# Minibinder variants against a bacterial HD/PDEase domain-containing protein

The target is a bacterial HD/PDEase domain-containing protein.

Target sequence: MSSKITFDDIKDSKEIQTYIKQADASLKALGFTEHSFAHVTKCAEEAGKLLQELGYSDHEIELVKIAAYMHDIGNVINRVNHAQSGAVMAFRILDKMGMEPEDTAAIITAIGNHDEKAAFPVNAVAAAVIIADKTDVRRSRVRNKATIYTDIHDRVNYAVEKAGLKLNKDEKTLTLHLSIDTGICPVMEYFEIFMDRMLLCRKAADFFGLAFKLNINGTALL

Starting binder sequence: GLRARIRAAQANDRAPNGLPPAERLGVLILLVLYAREDPNVTRRQLEAIADLLRRLRARIRRAGDRSEKAQMNLTFINPALRALDEMKRRQ

Predicted structure:
Amino acid sequence: MSSKITFDDIKDSKEIQTYIKQADASLKALGFTEHSFAHVTKCAEEAGKLLQELGYSDHEIELVKIAAYMHDIGNVINRVNHAQSGAVMAFRILDKMGMEPEDTAAIITAIGNHDEKAAFPVNAVAAAVIIADKTDVRRSRVRNKATIYTDIHDRVNYAVEKAGLKLNKDEKTLTLHLSIDTGICPVMEYFEIFMDRMLLCRKAADFFGLAFKLNINGTALL
Amino acid sequence: GLRARIRAAQANDRAPNGLPPAERLGVLILLVLYAREDPNVTRRQLEAIADLLRRLRARIRRAGDRSEKAQMNLTFINPALRALDEMKRRQ
Repeated sequence: MSSKITFDDIKDSKEIQTYIKQADASLKALGFTEHSFAHVTKCAEEAGKLLQELGYSDHEIELVKIAAYMHDIGNVINRVNHAQSGAVMAFRILDKMGMEPEDTAAIITAIGNHDEKAAFPVNAVAAAVIIADKTDVRRSRVRNKATIYTDIHDRVNYAVEKAGLKLNKDEKTLTLHLSIDTGICPVMEYFEIFMDRMLLCRKAADFFGLAFKLNINGTALL
Repeated sequence: GLRARIRAAQANDRAPNGLPPAERLGVLILLVLYAREDPNVTRRQLEAIADLLRRLRARIRRAGDRSEKAQMNLTFINPALRALDEMKRRQ
């Protein structure tokens, strides 16, 4: 008998699967980028990998995977304040599953602080979720190529051919490596959003004592 | 082409009501990326982009804006200048 709820338990939950699926459907109806199982699975993997490489405990790695997997479920209610509503939904779900209050608090804190202008990396779990979420930039997130002409988030994602996040412990750097098609990337419309994301990543990396770096097409730009 | 894009950026630099600093930076960063991919880029073009970056840095510093966004904009400029220097040395 496991006395602790694991990431596998979370992935196997039909209730959580339903909310992730319905949250993505709501966002699709509103014209937003993909927020499906691919996104939340990648976030869980990247956040878990980051904490593992930084030497965090297996328990903390499980918590961050759960937080990243569930971070967007509040979109089933409404895009506005989805971090807050998602945190409350996660509390209800995890409490019903029997999760200990300390673990539940760590997860819902990370979910509640992952987005919006006031989001801050208040602890390691929150910081890793922010990094994983804000660096998931890839072409496959674009649902419909037609929206790249009207939606700046779709244009950014569609231009990205490859993305990778690399930790260098000796240099104390966390580098986002992007390969982008510069013919697709409309310069003027991206930089406000791009800079805000990089600022959040920089703040979250600072929590770990890491300098956040950016490399685009082999050129160091941060 | 790159020549026309540099001329547009130079015109915007001279305009008192041109793009805000973050958007000017975005244009210049993309020019750095285009220059890296252009097999025919000239030293003169690289210097033109570098001059625009230095002028933007000076403008941000003169404005005295201590906000996190302004500091982040400044953080991008030195790496961009180093990338241009590297390209010049490869010629």

All structures and mutation effects described here are computed predictions, not experimental measurements.

## Helices 2 and 4 across the target surface

Basically, A22E+K69E+M72R pushes predicted binding downward from the starting design. Before the change, binder Ala22 in helix 2 grazes target Phe191 and Glu192. In helix 4, binder Lys69 forms salt bridges with target Glu192 and Asp196, and binder Met72 rests against target Met198, Arg202 and Leu222. The variant cannot be placed reliably. Charge repulsion is a plausible cause, since both glutamates would sit near target acids and the arginine near another arginine.

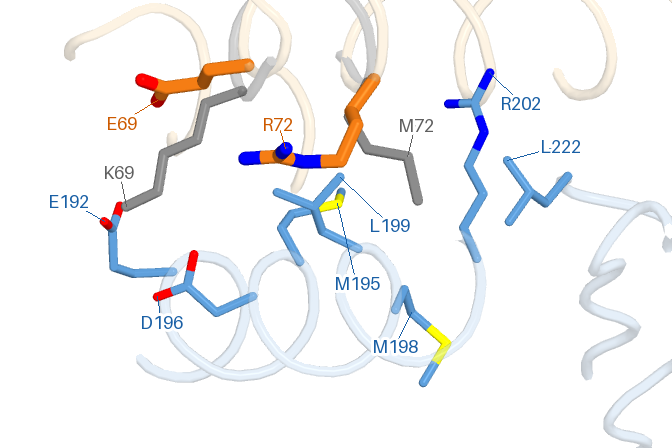
Binder M72R and K69E laid onto the earlier pose near target Glu192, Asp196 and Arg202, with old side chains gray, new ones orange and target residues blue. Only one of the repeated predictions is pictured each time, with dashes for its possible hydrogen bonds; a bond that most other predictions lack is treated as absent in the text.

For the L30D+T75F variant, the predicted binding affinity declines. Binder Leu30 in helix 2 lies against target Thr182 and Val187, while binder Thr75 in helix 4 hydrogen-bonds to target Arg202 and touches Leu222. The new contacts are uncertain. A charge on a largely nonpolar patch could be responsible, as could a bulky ring replacing a hydrogen-bonding group.

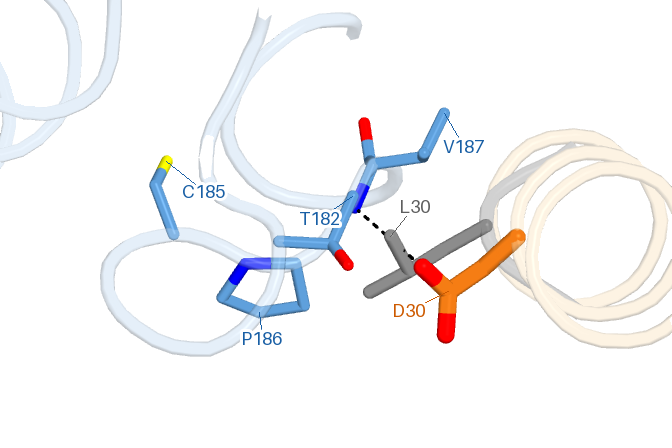
Binder L30D beside target Thr182, Cys185, Pro186 and Val187.

## Helix 4 at target Arg202 and Lys203

What E68D does to predicted binding, relative to the best design so far, is reduce it. Binder Glu68 leans on target Leu199 and forms a salt bridge with Lys203. Aspartate keeps the charge but is one carbon shorter, and this particular design may depend on the extra reach. No dependable bound structure emerges to confirm that.

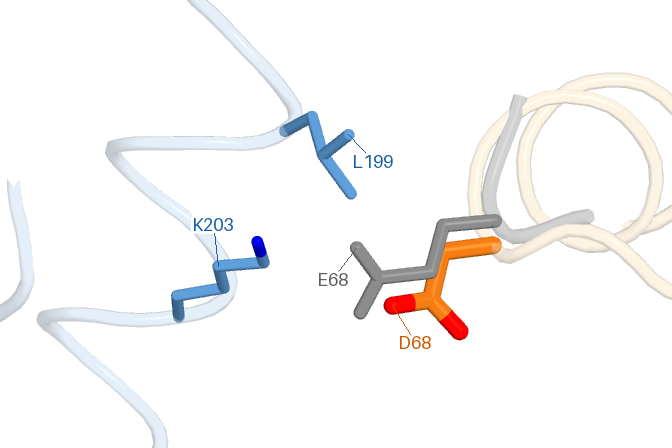
Binder E68D laid onto the earlier pose, with target Leu199 and Lys203.

With T75D, the binder is predicted to bind the target far more tightly. The hydrogen bond from binder Thr75 to target Arg202 becomes a salt bridge, and the side chain now lies against that arginine instead of target Leu222. Pairing opposite charges probably anchors helix 4 more firmly. Elsewhere, binder Leu30 gains contact with target Met188, and binder Glu37 a hydrogen bond to target Thr182. T75D is carried forward.

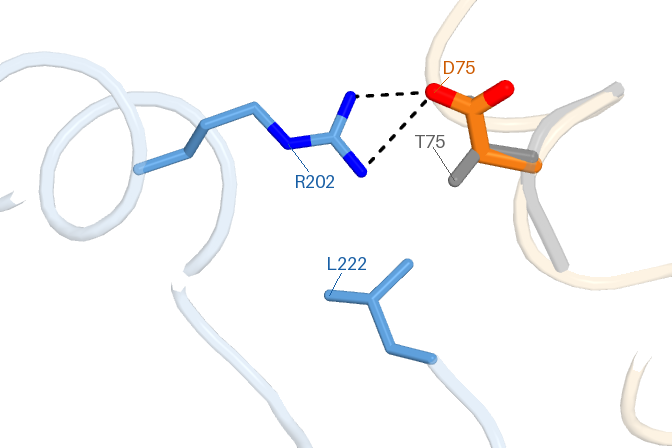
Binder T75D with target Arg202 and Leu222.

## Target Phe191 and its acidic neighbours

In mutant F76Y, predicted target binding is diminished. Binder Phe76 in helix 4 sits among target Phe191, Met195, Leu214, Leu221 and Leu222. Tyrosine keeps these neighbours except Met195, and its hydroxyl probably suits such a greasy site poorly. New contacts from binder Ile29 to target Phe191 and from binder Asn73 to target Met195 do not compensate.

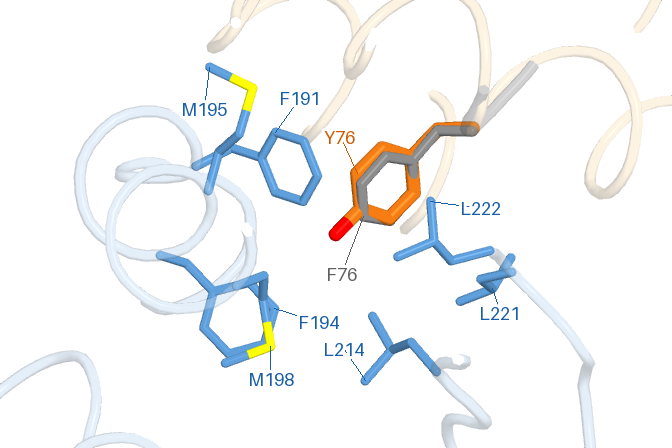
Binder F76Y among target Phe191, Met195, Leu214, Leu221 and Leu222.

Introducing G26S is expected to lower binding to the target. Binder Gly26 in helix 2 only skims target Met188 and Phe191, whereas serine presses against both. Meanwhile, binder Lys69 loses its salt bridge to target Glu192. Even a small side chain may act as a wedge where the two proteins approach closely.

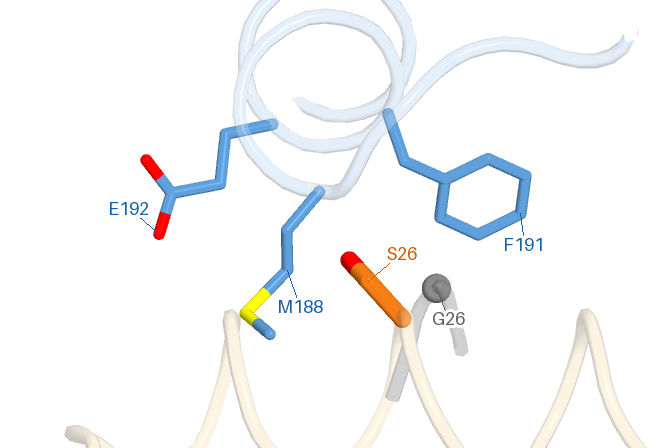
Binder G26S facing target Met188, Phe191 and Glu192.

Basically, K69H pushes computed binding downward. Binder Lys69 pairs with both target Glu192 and Asp196, but histidine offers only a hydrogen bond to Asp196. Being shorter and mostly uncharged at neutral pH, it is probably a poorer partner for this acidic patch.

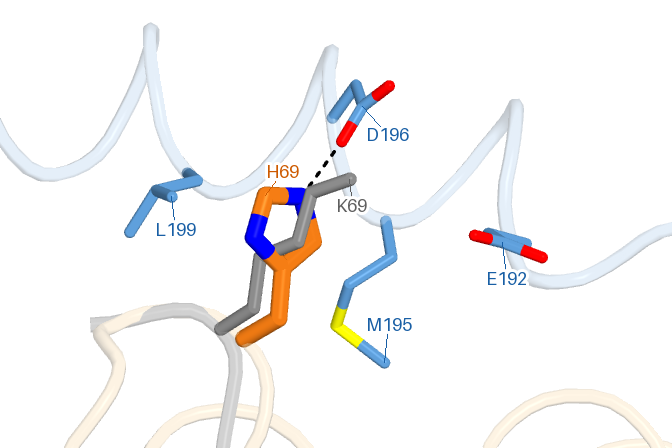
Binder K69H near target Glu192 and Asp196.

For the Y34D+F76Q variant, the predicted affinity declines sharply. Binder Tyr34 in helix 2 lies against target Thr182 and hydrogen-bonds to its backbone, while binder Phe76 fills the hydrophobic site around target Phe191 and Leu221. The variant has no trustworthy bound arrangement. A polar glutamine in that site is a likely burden, though its effect cannot be separated from that of Y34D.

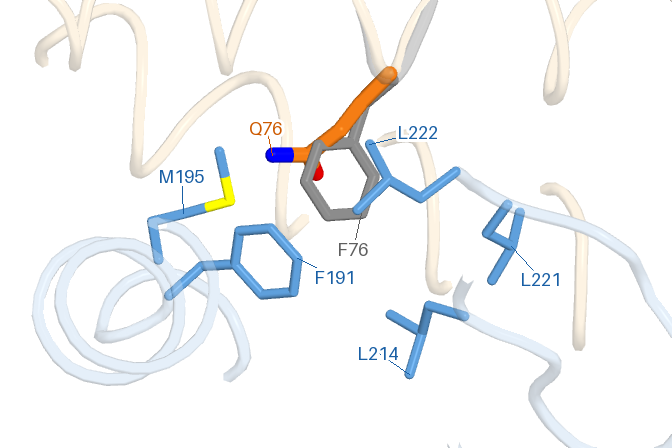
Binder F76Q laid onto the earlier pose among target Phe191, Met195, Leu214, Leu221 and Leu222.

## The target's Thr182 loop and Leu221 strand

What E23Q+Y34M+R36N does to predicted binding, relative to the best design so far, is improve it. All three sit in helix 2. Binder Glu23 only brushes target Met188 and Glu189, while Gln23 settles against Met188 and removes a negative charge near an acidic surface. Binder Met34 keeps contact with target Thr182 but gives up the backbone hydrogen bond. Binder Asn36 retains the hydrogen bond to target Thr219 while dropping the arginine's contacts with target Gly218.

The salt bridge from binder Lys69 to target Glu192 also disappears, so the contacts do not readily explain the gain. All three mutations are carried forward.

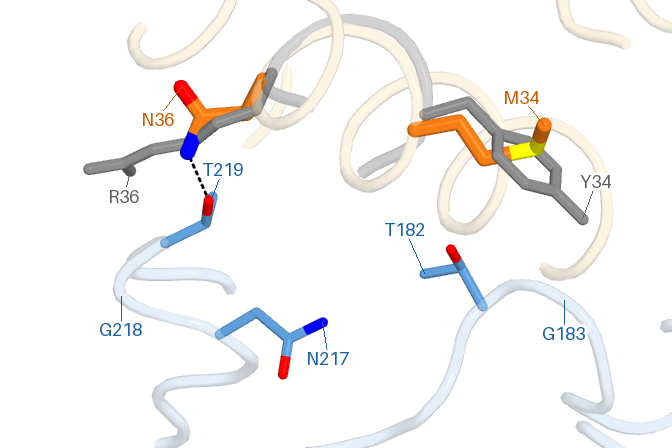
Binder R36N and Y34M with target Thr182, Gly218 and Thr219.

With N73M+P79N, the modelled binder appears to hold the target more tightly. In helix 4, binder Met73 touches target Met195 as the asparagine did, but offers a more hydrophobic surface. Binder Pro79 lies against target Leu221 and Leu222, whereas Asn79 stays against Leu221 and hydrogen-bonds to its backbone. Removing a proline may also relax the helix, and binder Lys69 regains its salt bridge to target Glu192. Either mutation could supply the benefit, and both are kept.

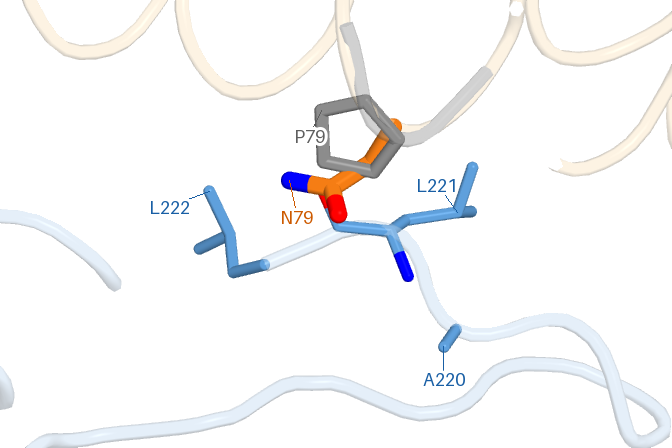
Binder P79N alongside target Ala220, Leu221 and Leu222.

## The target's helical face, Met188 to Lys203

In mutant Q23E+K69R+M72L, predicted target binding is roughly preserved. Binder Gln23 now rests against target Glu189, which glutamate hardly reaches. Binder Arg69 keeps the salt bridges to target Glu192 and Asp196 and adds contact with Met195. Binder Leu72 retains target Leu199 and Leu222, trading Met198 and Arg202 for Met195.

Elsewhere, binder Val27 loses contact with target Met188, and binder Asn79 loses its hydrogen bond. Conserving charge at position 69 and hydrophobicity at 72 may explain the tolerance. The mutations are not kept.

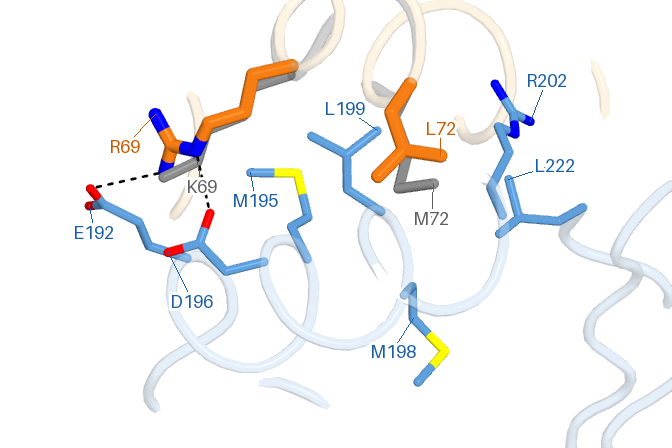
Binder M72L and K69R with target Glu192, Met195, Asp196, Leu199 and Leu222.

Introducing P20S+Q23E is expected to leave binding essentially intact. Binder position 20 lies in a loop and makes no lasting target contact as proline or serine. At binder position 23, contact shifts from target Glu189 to Met188. Both positions seem tolerant of these changes, and the best design so far stands.

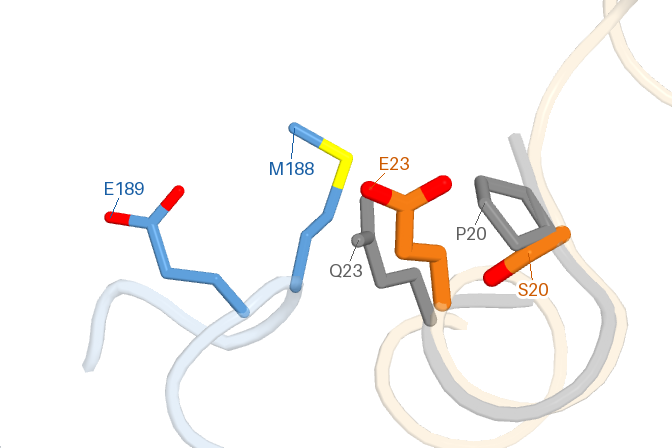
Binder Q23E and P20S, shown with target Met188 and Glu189.

Basically, Q23E+E68D moves predicted binding neither up nor down. Binder Glu23 stays against target Glu189 and comes near the like charge of Glu192. Binder Asp68 keeps the salt bridge to target Lys203 but loses contact with Leu199. These apparent drawbacks carry no clear net cost, and neither mutation is kept.

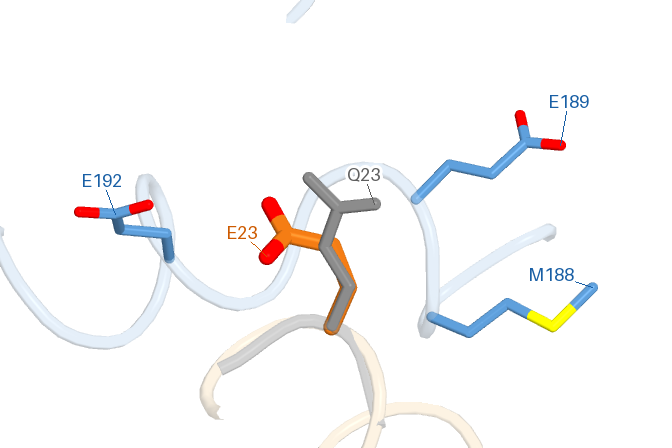
Binder Q23E near target Met188, Glu189 and Glu192.

## The hydrophobic centre and its rim

For the L25Y+V27G+F76A variant, the computed affinity declines steeply. Binder Tyr25 keeps the leucine's contact with target Phe191 and adds Met195, but binder Gly27 largely gives up the valine's hold on target Met188. Binder Ala76 scarcely reaches target Leu221 and Leu222, vacating the site that phenylalanine fills.

Other contacts rearrange: binder Leu33 moves from target Ile180 to Thr182, and the hydrogen bond from binder Asn79 switches to the backbone of target Leu222. The missing ring at 76 is a likely cause of the drop, although glycine may also loosen helix 2.

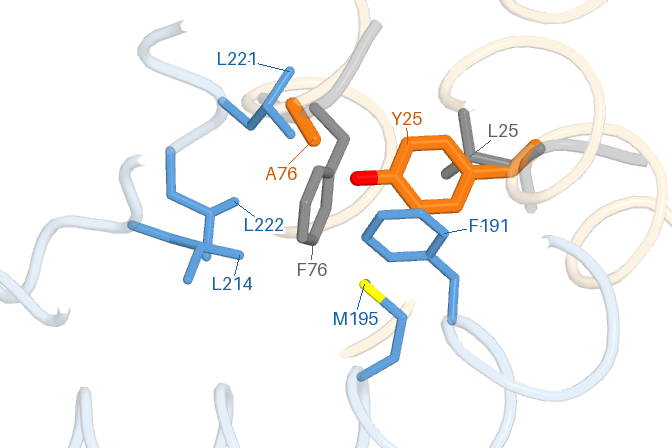
Binder F76A and L25Y with target Phe191, Met195, Leu214, Leu221 and Leu222.

What Q23E+M72R+D75N does to predicted binding is reduce it greatly. In the best design so far, binder Met72 lies among target Met198, Leu199, Arg202 and Leu222, and binder Asp75 pairs with that arginine. The variant's placement is unresolved, but it would bring a positive charge toward target Arg202 while removing the countercharge. These two mutations are likelier causes than Q23E, which other variants tolerate.

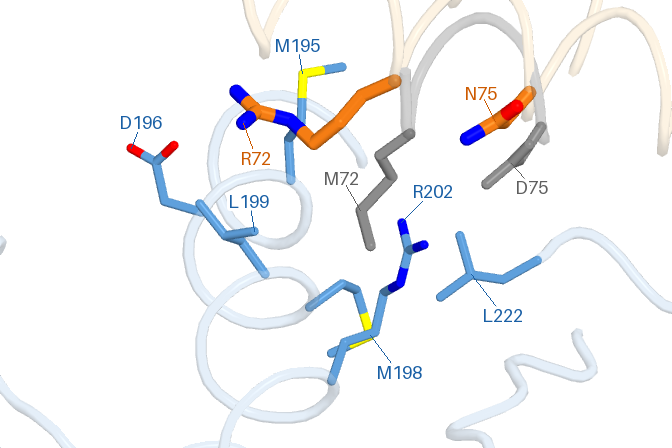
Binder M72R and D75N with target Met198, Leu199, Arg202 and Leu222.

With V27W+A83L, the binder is predicted to bind less tightly. Despite its size, binder Trp27 makes less contact with target Met188 than valine does. In helix 4, binder Leu83 reaches target Thr219, which alanine only grazes. Binder Glu37 gains a hydrogen bond to target Asn217, but binder Ile29, Leu33 and Glu37 lose their packing against target Phe191, Ile180 and Thr182, respectively. The added bulk may unseat helix 2.

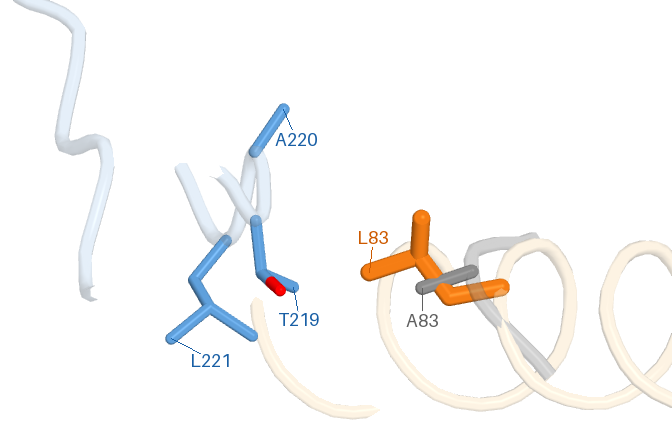
Binder A83L beside target Thr219, Ala220 and Leu221.

In mutant E68D, made on the best design so far, predicted target binding is preserved. Binder Asp68 lets go of target Leu199 but holds the salt bridge to Lys203. The same mutation sets back the starting design, so the changes adopted since may make the longer side chain dispensable. It is not carried forward.

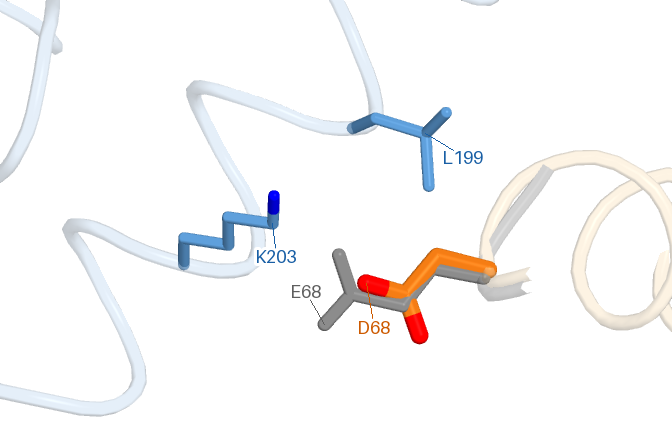
Binder E68D with target Leu199 and Lys203.

## The whole interface

The best design overall carries E23Q+Y34M+R36N+N73M+T75D+P79N. Its interface is modelled with confidence, and its predicted binding is far better than that of the starting design.

Final binder sequence: GLRARIRAAQANDRAPNGLPPAQRLGVLILLVLMANEDPNVTRRQLEAIADLLRRLRARIRRAGDRSEKAQMMLDFINNALRALDEMKRRQ

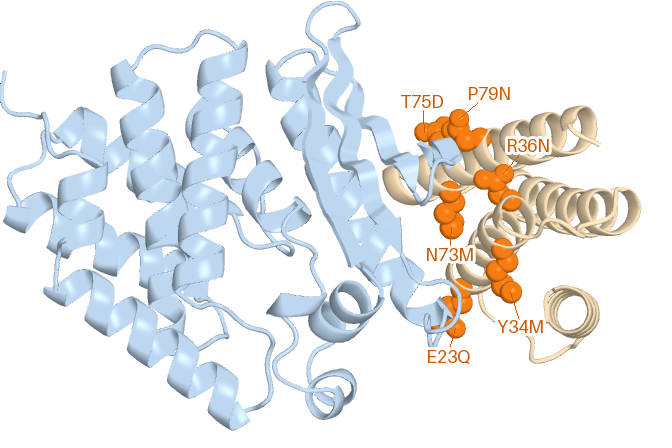
The final complex, with the target pale blue, the binder pale orange and side chains that differ from the start as orange spheres.

The predictions favor a hydrophobic centre bordered by complementary charges. On binder helix 4, that means phenylalanine at 76 for the site around target Phe191 and Leu221, and a nonpolar residue such as methionine or leucine at 72. Aspartate at binder position 75, facing target Arg202, gives the clearest single gain. Binder position 69 suits lysine or arginine for target Glu192 and Asp196, and an acid at 68 pairs with target Lys203. Binder Met73 and Asn79 are favored together, meeting target Met195 and the Leu221 backbone.

On helix 2, the favored design lays binder Leu25, Val27, Ile29, Leu30 and Leu33 across target Phe191, Met188 and Ile180, with glycine preferred to serine at binder position 26. Binder Gln23, Met34 and Asn36 help as a set, though 23 also accepts glutamate.

The predictions disfavor a hydroxyl on the ring at binder position 76 and the loss of positive charge at 69. Less directly, the combined mutations argue against a small or polar residue at 76, arginine at 72, an acid at 30, and added bulk at 27 and 83.